The target is the Actinobacteria/chloroflexi VLRF1 release factor domain-containing protein from Actinomycetota.

Target sequence: MSRTVEVAPARLERWVEGFAARHDGATRADVPGSFVLTGGDGSTATGEPFDHARIGVVLVRRGGHAVGRDEGGDLVAHTCGTAYVQGRTKKGGWSQQRYARRRGNQADGVIDKVSELALRHLEPGSVDALVLGGDRRMAEQVLDDDRLAHLRDLPRRTLWDLPDPRFAVLEEAARRARAIRITLEDASDRG

Starting minibinder: GYDLSKLVVKEVESEEEAKRIAREIAEKNPKYAAYFEEAGKFFLGLVYEKKTGKIVAIFKYRIA

Co-folded model of the target and the binder:
Amino acid sequence: MSRTVEVAPARLERWVEGFAARHDGATRADVPGSFVLTGGDGSTATGEPFDHARIGVVLVRRGGHAVGRDEGGDLVAHTCGTAYVQGRTKKGGWSQQRYARRRGNQADGVIDKVSELALRHLEPGSVDALVLGGDRRMAEQVLDDDRLAHLRDLPRRTLWDLPDPRFAVLEEAARRARAIRITLEDASDRG
Amino acid sequence: GYDLSKLVVKEVESEEEAKRIAREIAEKNPKYAAYFEEAGKFFLGLVYEKKTGKIVAIFKYRIA
């Protein structure tokens, strides 16, 4: 049985003490970028830190968006806004509407706006890692902008369960993104 | 085969088995590496993704 929890870096030591008490000790092994705790009962806790000094955060949903740069736990630059979708014109009737639908709308106005905010706040060389959140498809569309190629290859973490982005949500996303994600696996003989 | 899209944790019957399986995974796909260590009561064969550091498999053998 596998489950995942988030542990703030400052609380890891206390969390490990709890794991050790529940699982007959804890022995840590490290690889580059992750660690595993093994209990004497065979249970494991696999930790994935996200401890990059400078992270960019891009949150986008229909109901709102937020883009920010977090340095060492402080948001040093940000913009939050509400997604806006232009209405159709009343002139031209069915033919214009049909033509627009047939071409497909590959550019969403909110997608373009968020891409522009990411260019502003997350310039090449300004961040070491990227956090994406909100609506998965919209976030992926934002990164399809060729001007954001510098963000695509960065280490990445995702948060798909956030409410509509406002500043408080952006702050929470930045904080949660820096949590150690721990995957717990109870001993295999529990069946 | 193992489906490494989710973390694989498996107890094995020997240290040699842990090594063999982890090595086979890393040899078949160069994005993975294998690492071996005694961790308390267990010998571990770990497989992790080189680029991200994400552990994708743990093969463990009880030694104590």
């Amino acid at each position: 049985m596998s489950r995942t929890v988030e542990v703030a870096p400052a609380r890891l030591e206390r969390w490990v003490e709890g794991f050790a008490a529940r699982h007959d000790g804890a022995t840590r092994a490290d690889v580059p970028g992750s660690f595993v705790l093994t209990g004497g009962d065979g249970s494991t806790a696999t930790g994935e830190p996200f401890d990059h000094a400078r992270i960019g955060v891009v949150l986008v949903r229909r109901g709102g968006h937020a883009v920010g740069r977090d340095e060492g736990g402080d948001l040093v630059a940000h913009t939050c806004g509400t997604a806006y979708v232009q209405g159709r014109t009343k002139k031209g009737g069915w033919s214009q509407q049909r033509y627009a639908r047939r071409r497909g709308n590959q550019a969403d106005g909110v997608i373009d706006k968020v891409s522009e905010l990411a260019l502003r706040h997350l310039e090449p060389g300004s961040v070491d890692a990227l956090v994406l959140g909100g609506d998965r498809r919209m976030a992926e569309q934002v990164l399809d902008d060729d001007r954001l190629a510098h963000l695509r290859d960065l280490p990445r973490r995702t948060l798909w369960d956030l409410p509509d982005p406002r500043f408080a949500v952006l702050e929470e996303a930045a904080r949660r993104a820096r949590a150690i994600r721990i995957t717990l696996e109870d001993a295999s003989d529990r069946g | 085969g193992y489906d490494l899209s989710k973390l694989v944790v498996k107890e094995v019957e020997s240290e040699e088995e842990a090594k063999r399986i982890a090595r086979e995974i890393a040899e078949k796909n160069p994005k993975y590496a294998a690492y071996f260590e005694e961790a308390g009561k267990f010998f571990l064969g770990l497989v992790y993704e080189k680029k991200t550091g994400k552990i994708v498999a743990i093969f463990k053998y009880r030694i104590a």

All structures and outcomes here were computed rather than measured, and may not reflect real binding.

In step 1, the model suggested that E11T + A39E left affinity far lower than at the start. Binder Glu11 had made no steady contact, while Ala39 had rested on target Thr27. The variant could not be placed reliably, so a poor fit of charged glutamate there was only a possibility.

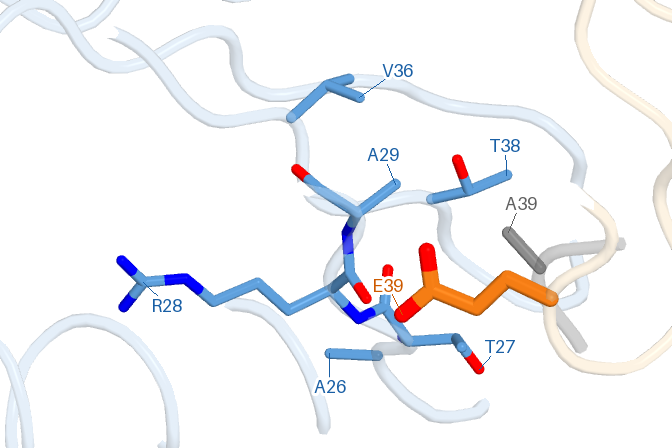
A39E laid onto the earlier pose near target Thr27 and Ala29, with the old side chain gray, the new one orange and target residues blue. In every panel, a dashed line is a polar contact in that particular model; the discussion ignores those that don't recur across predictions.

In step 2, K41R + F42Q sharply reduced predicted binding. Binder Lys41 had formed a salt bridge with target Asp24, and Phe42 had covered target Thr38 and Gly42. No dependable pose emerged. Arginine preserved the charge, making the lost aromatic ring a plausible but unproven cause.

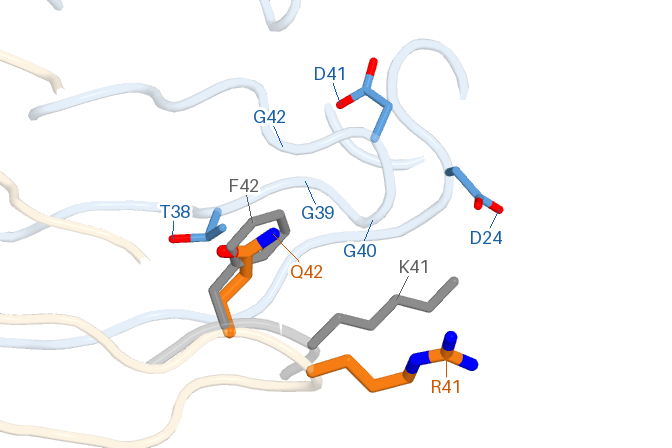
K41R and F42Q near target Asp24, Thr38 and Gly42.

Step 3, L7V + F42V, had much lower computed affinity than the working design, still the starting sequence. Valine shortened both binder Leu7, which had touched target Thr183, and binder Phe42. The pose was again uncertain, but hydrophobic character alone seemed insufficient for this pair.

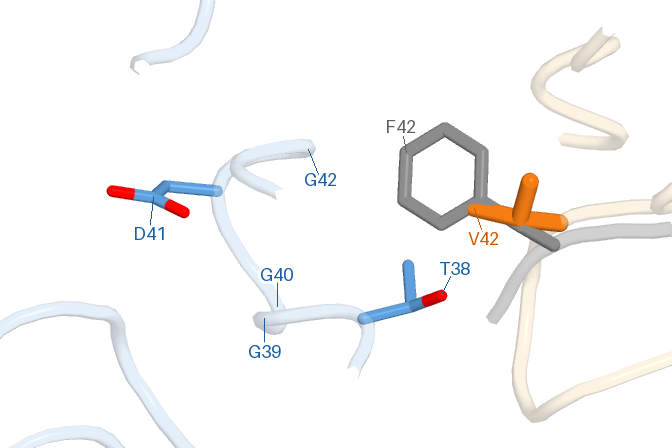
F42V beside target Thr38 through Gly42.

In step 4, E11D + E27K made predicted binding stronger, and both substitutions entered the working design. Neither binder position, in the first strand and the helix respectively, held a steady target contact before or after. Binder Lys60 gained packing against target Thr44, but the contacts offered no direct explanation.

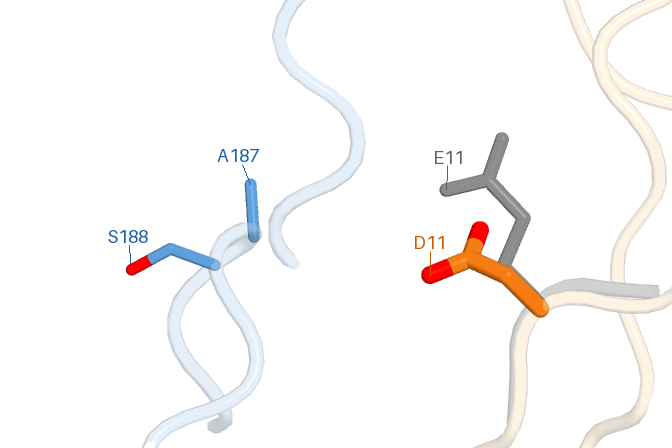
E11D near target Ala187 and Ser188.

In modelled binding, step 5, V9N + G40V, was a large setback. Binder Asn9 kept valine's contact with target Glu185 and added hydrogen bonds to it and Thr44, while binder position 40 still only grazed target Thr27. Binder Lys60, however, lost its hydrogen bond to target Gly42. Valine may have strained a loop that relied on glycine's flexibility, outweighing the new bonds.

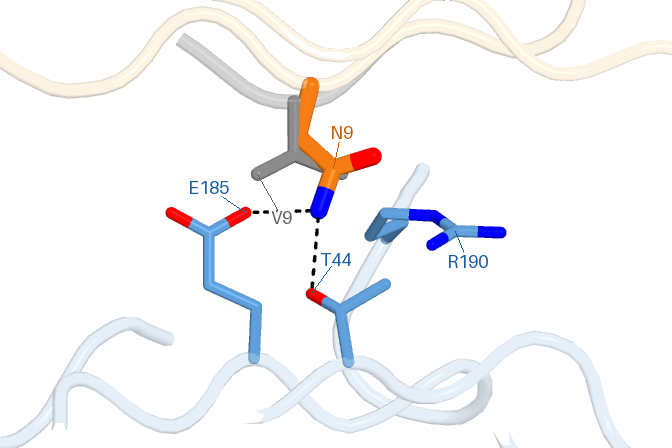
V9N near target Thr44, Glu185 and Arg190.

In step 6, the model suggested that N29D + E37D left affinity far higher, and both substitutions were carried forward. Binder loop position 29 remained without a steady contact, and Asp37, in the second strand, lay against target Ala29 as glutamate had. The contacts did not explain the gain, and neither substitution could be credited alone.

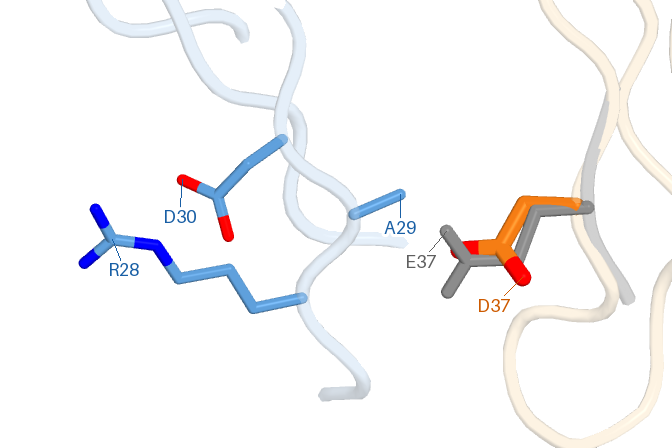
E37D beside target Arg28, Ala29 and Asp30.

In step 7, L46Y + I58R greatly reduced expected binding. Binder Leu46 and Ile58, in the third and fourth strands, had both met target Val36. The variant had no trustworthy pose, but larger, more polar side chains probably suited this hydrophobic spot poorly.

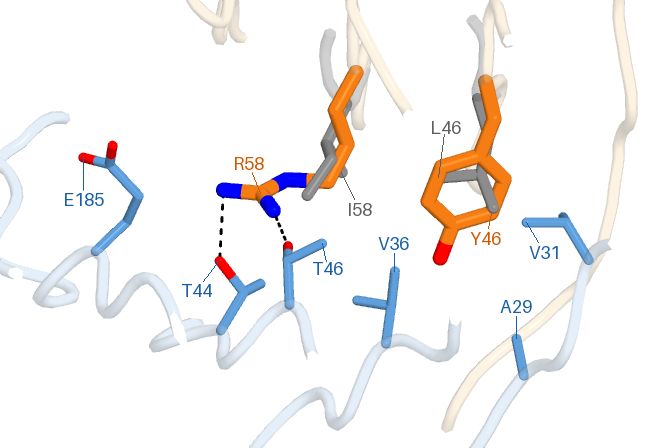
L46Y and I58R around target Val36 and Thr44.

Step 8, L7V + L44F, fell far below the working design in predicted affinity. Binder Val7 lost leucine's contact with target Thr183. Binder Phe44 pressed against target Thr27, Ala29 and Thr38, where leucine had hardly reached the surface, but binder Lys41 lost hold of target Asp24 and Gly40. The added bulk may have displaced the neighboring loop.

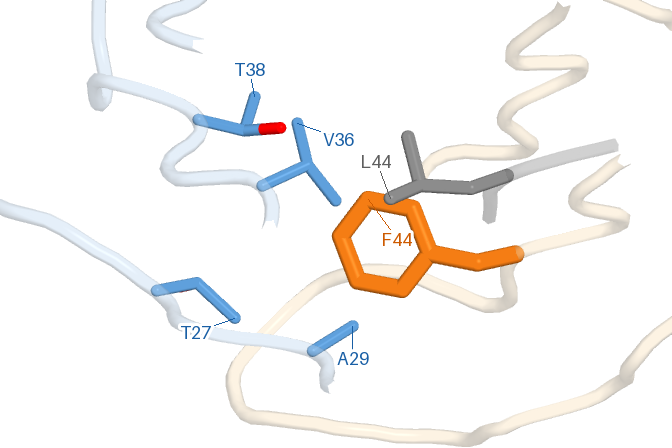
L44F near target Thr27, Ala29 and Thr38.

In step 9, A39R + K60R made computed binding much weaker. Binder Arg39 traded packing on target Thr27 for a hydrogen bond to the Arg28 backbone. Binder Arg60 kept the bond to target Gly42 but lay near target Arg190. Repulsion between those positive charges, or crowding at binder position 39, could have been responsible.

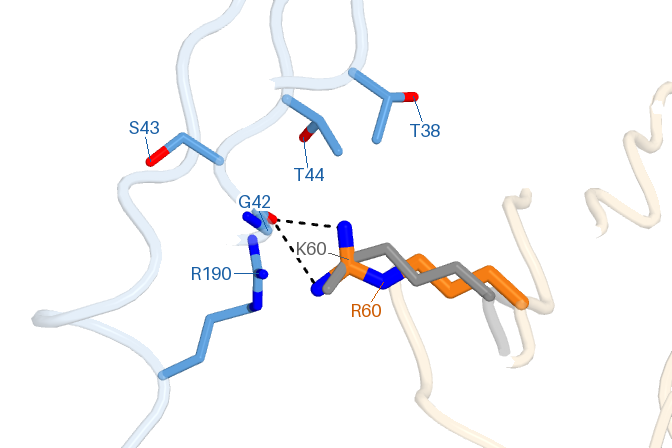
K60R near target Gly42, Thr44 and Arg190.

For predicted binding, step 10, F42R + Y48W, was a major loss. Binder Trp48 retained tyrosine's contacts with target Val31 and Pro32. Binder Arg42 only skimmed the surface phenylalanine had covered, and neighboring Lys41 lost its salt bridge. This again suggested that a flat ring suited target Thr38 and Gly42.

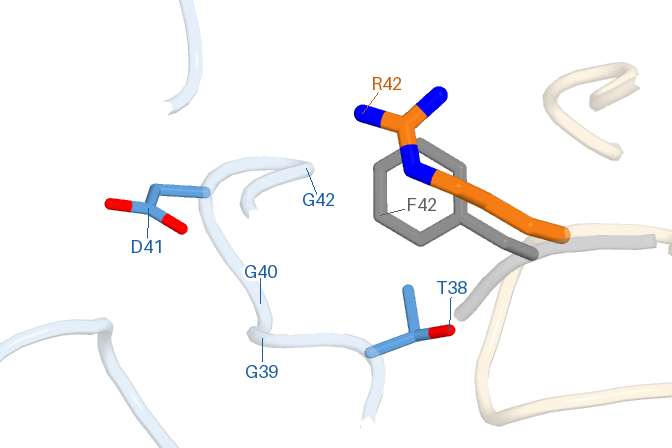
F42R beside target Thr38, Asp41 and Gly42.

In step 11, the model suggested that A33E + D37S left affinity about where it was, and the pair was not kept. Binder position 33 had no steady contact either way, and Ser37 only brushed target Ala29. Aspartate's closer packing therefore seemed dispensable.

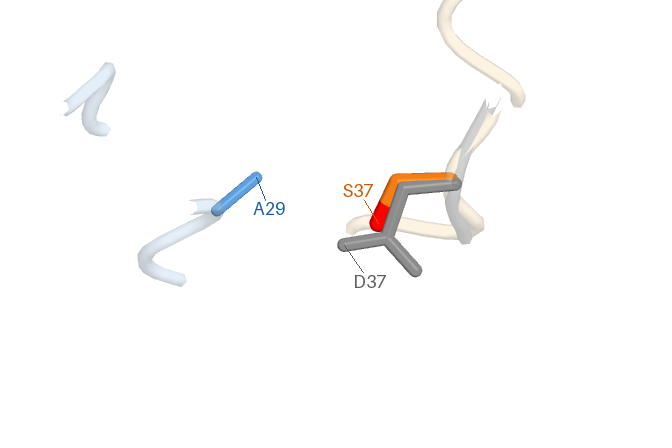
D37S beside target Ala29.

In step 12, K60Y + R62H strongly reduced modelled binding. Binder Lys60 and Arg62 had hydrogen-bonded to the target backbone at Gly42 and Gly40, respectively. Tyr60 turned to target Arg190 instead, and His62 made no lasting contact. Long, flexible donors seemed better able to reach that backbone.

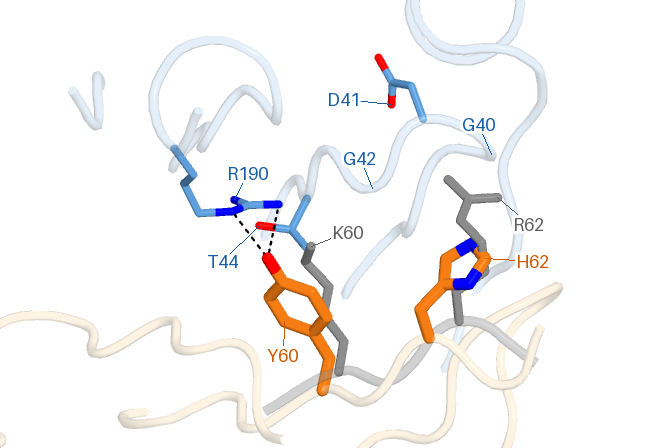
K60Y and R62H near target Gly40, Gly42 and Arg190.

Step 13, D37S + A39V, had far lower expected affinity than the working design. The binder's packing on target Ala29 and Thr27 loosened, and its Lys41 slipped off target Gly40. Because D37S had been tolerated in step 11, the likelier cause was branched valine fitting poorly in alanine's place.

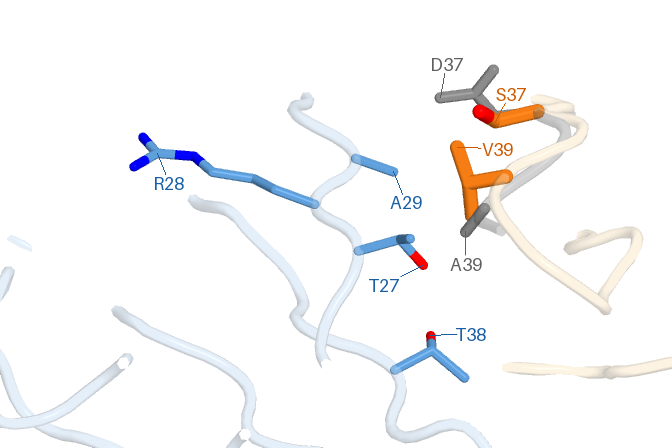
D37S and A39V near target Thr27 and Ala29.

In step 14, K41Q + I58H made predicted binding weaker. Neutral binder Gln41 lost the salt bridge to target Asp24. Binder His58 still touched target Thr44 and gained a hydrogen bond to Thr46, but both it and binder Ile55 lost target Val36. The new bond apparently did not repay those losses.

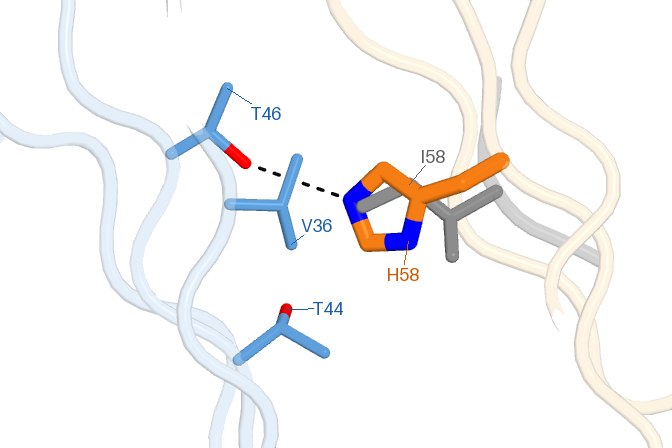
I58H near target Val36, Thr44 and Thr46.

In computed binding, step 15, L7Q + D11Q, was neither a clear gain nor a loss, and the working design stayed. Binder Gln7 kept leucine's contact with target Thr183 and hydrogen-bonded to Thr46, while binder Gln11 made no steady contact. The new bond may have offset packing lost elsewhere, including that of binder Ile58 on target Val36.

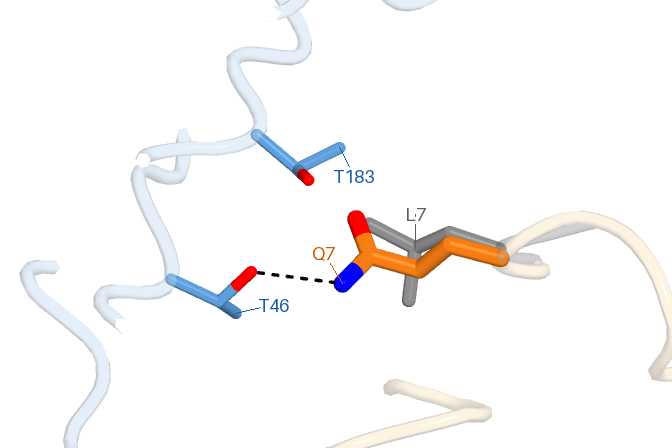
L7Q near target Thr46 and Thr183.

In step 16, the model suggested that L7T + I55F left affinity far lower. Binder Thr7 no longer reached target Thr183, while binder Phe55 kept isoleucine's partners, target Val31, Ser34, Phe35, Val36 and Thr46. Threonine may have been too short, as valine had seemed, although an awkward fit of the ring could not be excluded.

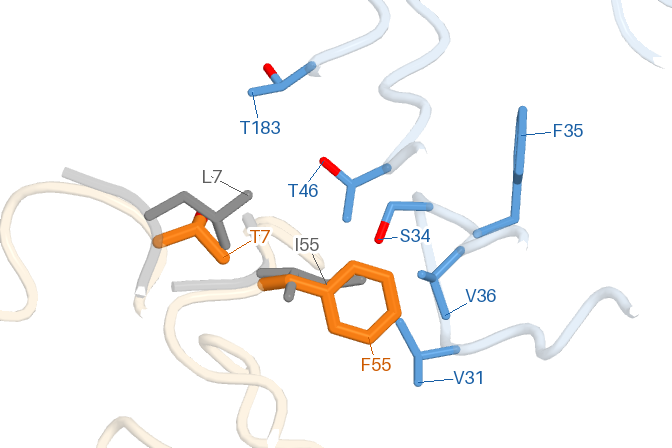
L7T and I55F near target Val31, Val36, Thr46 and Thr183.

The best design came from step 6, carried E11D + E27K + N29D + E37D, and was predicted to bind far better than the start.

Final sequence: GYDLSKLVVKDVESEEEAKRIAREIAKKDPKYAAYFDEAGKFFLGLVYEKKTGKIVAIFKYRIA

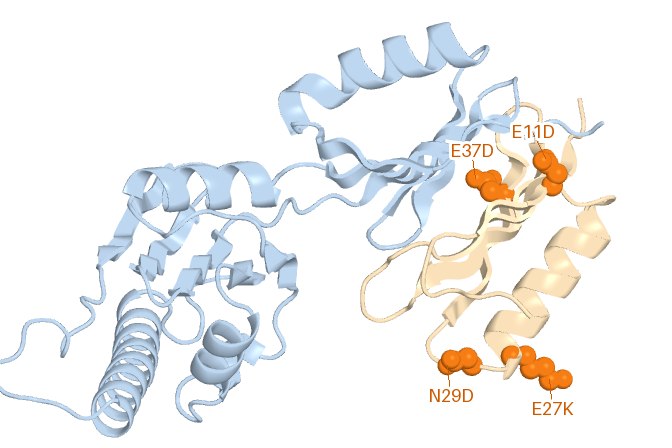
The final complex, with the target pale blue, the binder pale orange and the substituted side chains as orange spheres.

The predictions favored keeping the main contacts intact, since gains came from positions with little or no target contact. Binder Tyr35, Leu46, Tyr48, Ile55 and Ile58 supplied hydrophobic cover for target Val31 and Val36. Around the target's Gly40 to Gly42 loop, the preferred binder residues were aromatic Phe42, the long hydrogen-bond donors Lys60 and Arg62, and positive Lys41, which also paired with target Asp24. Small alanine suited binder position 39, and position 7 accepted leucine or glutamine, both long enough to reach target Thr183.

The predictions disfavored larger residues at binder position 39, short branched ones at 7, polar replacements facing target Val36, and changes that unsettled binder residues 40 to 42, even when new contacts appeared. Because substitutions came in pairs, these single-position preferences remained inferences.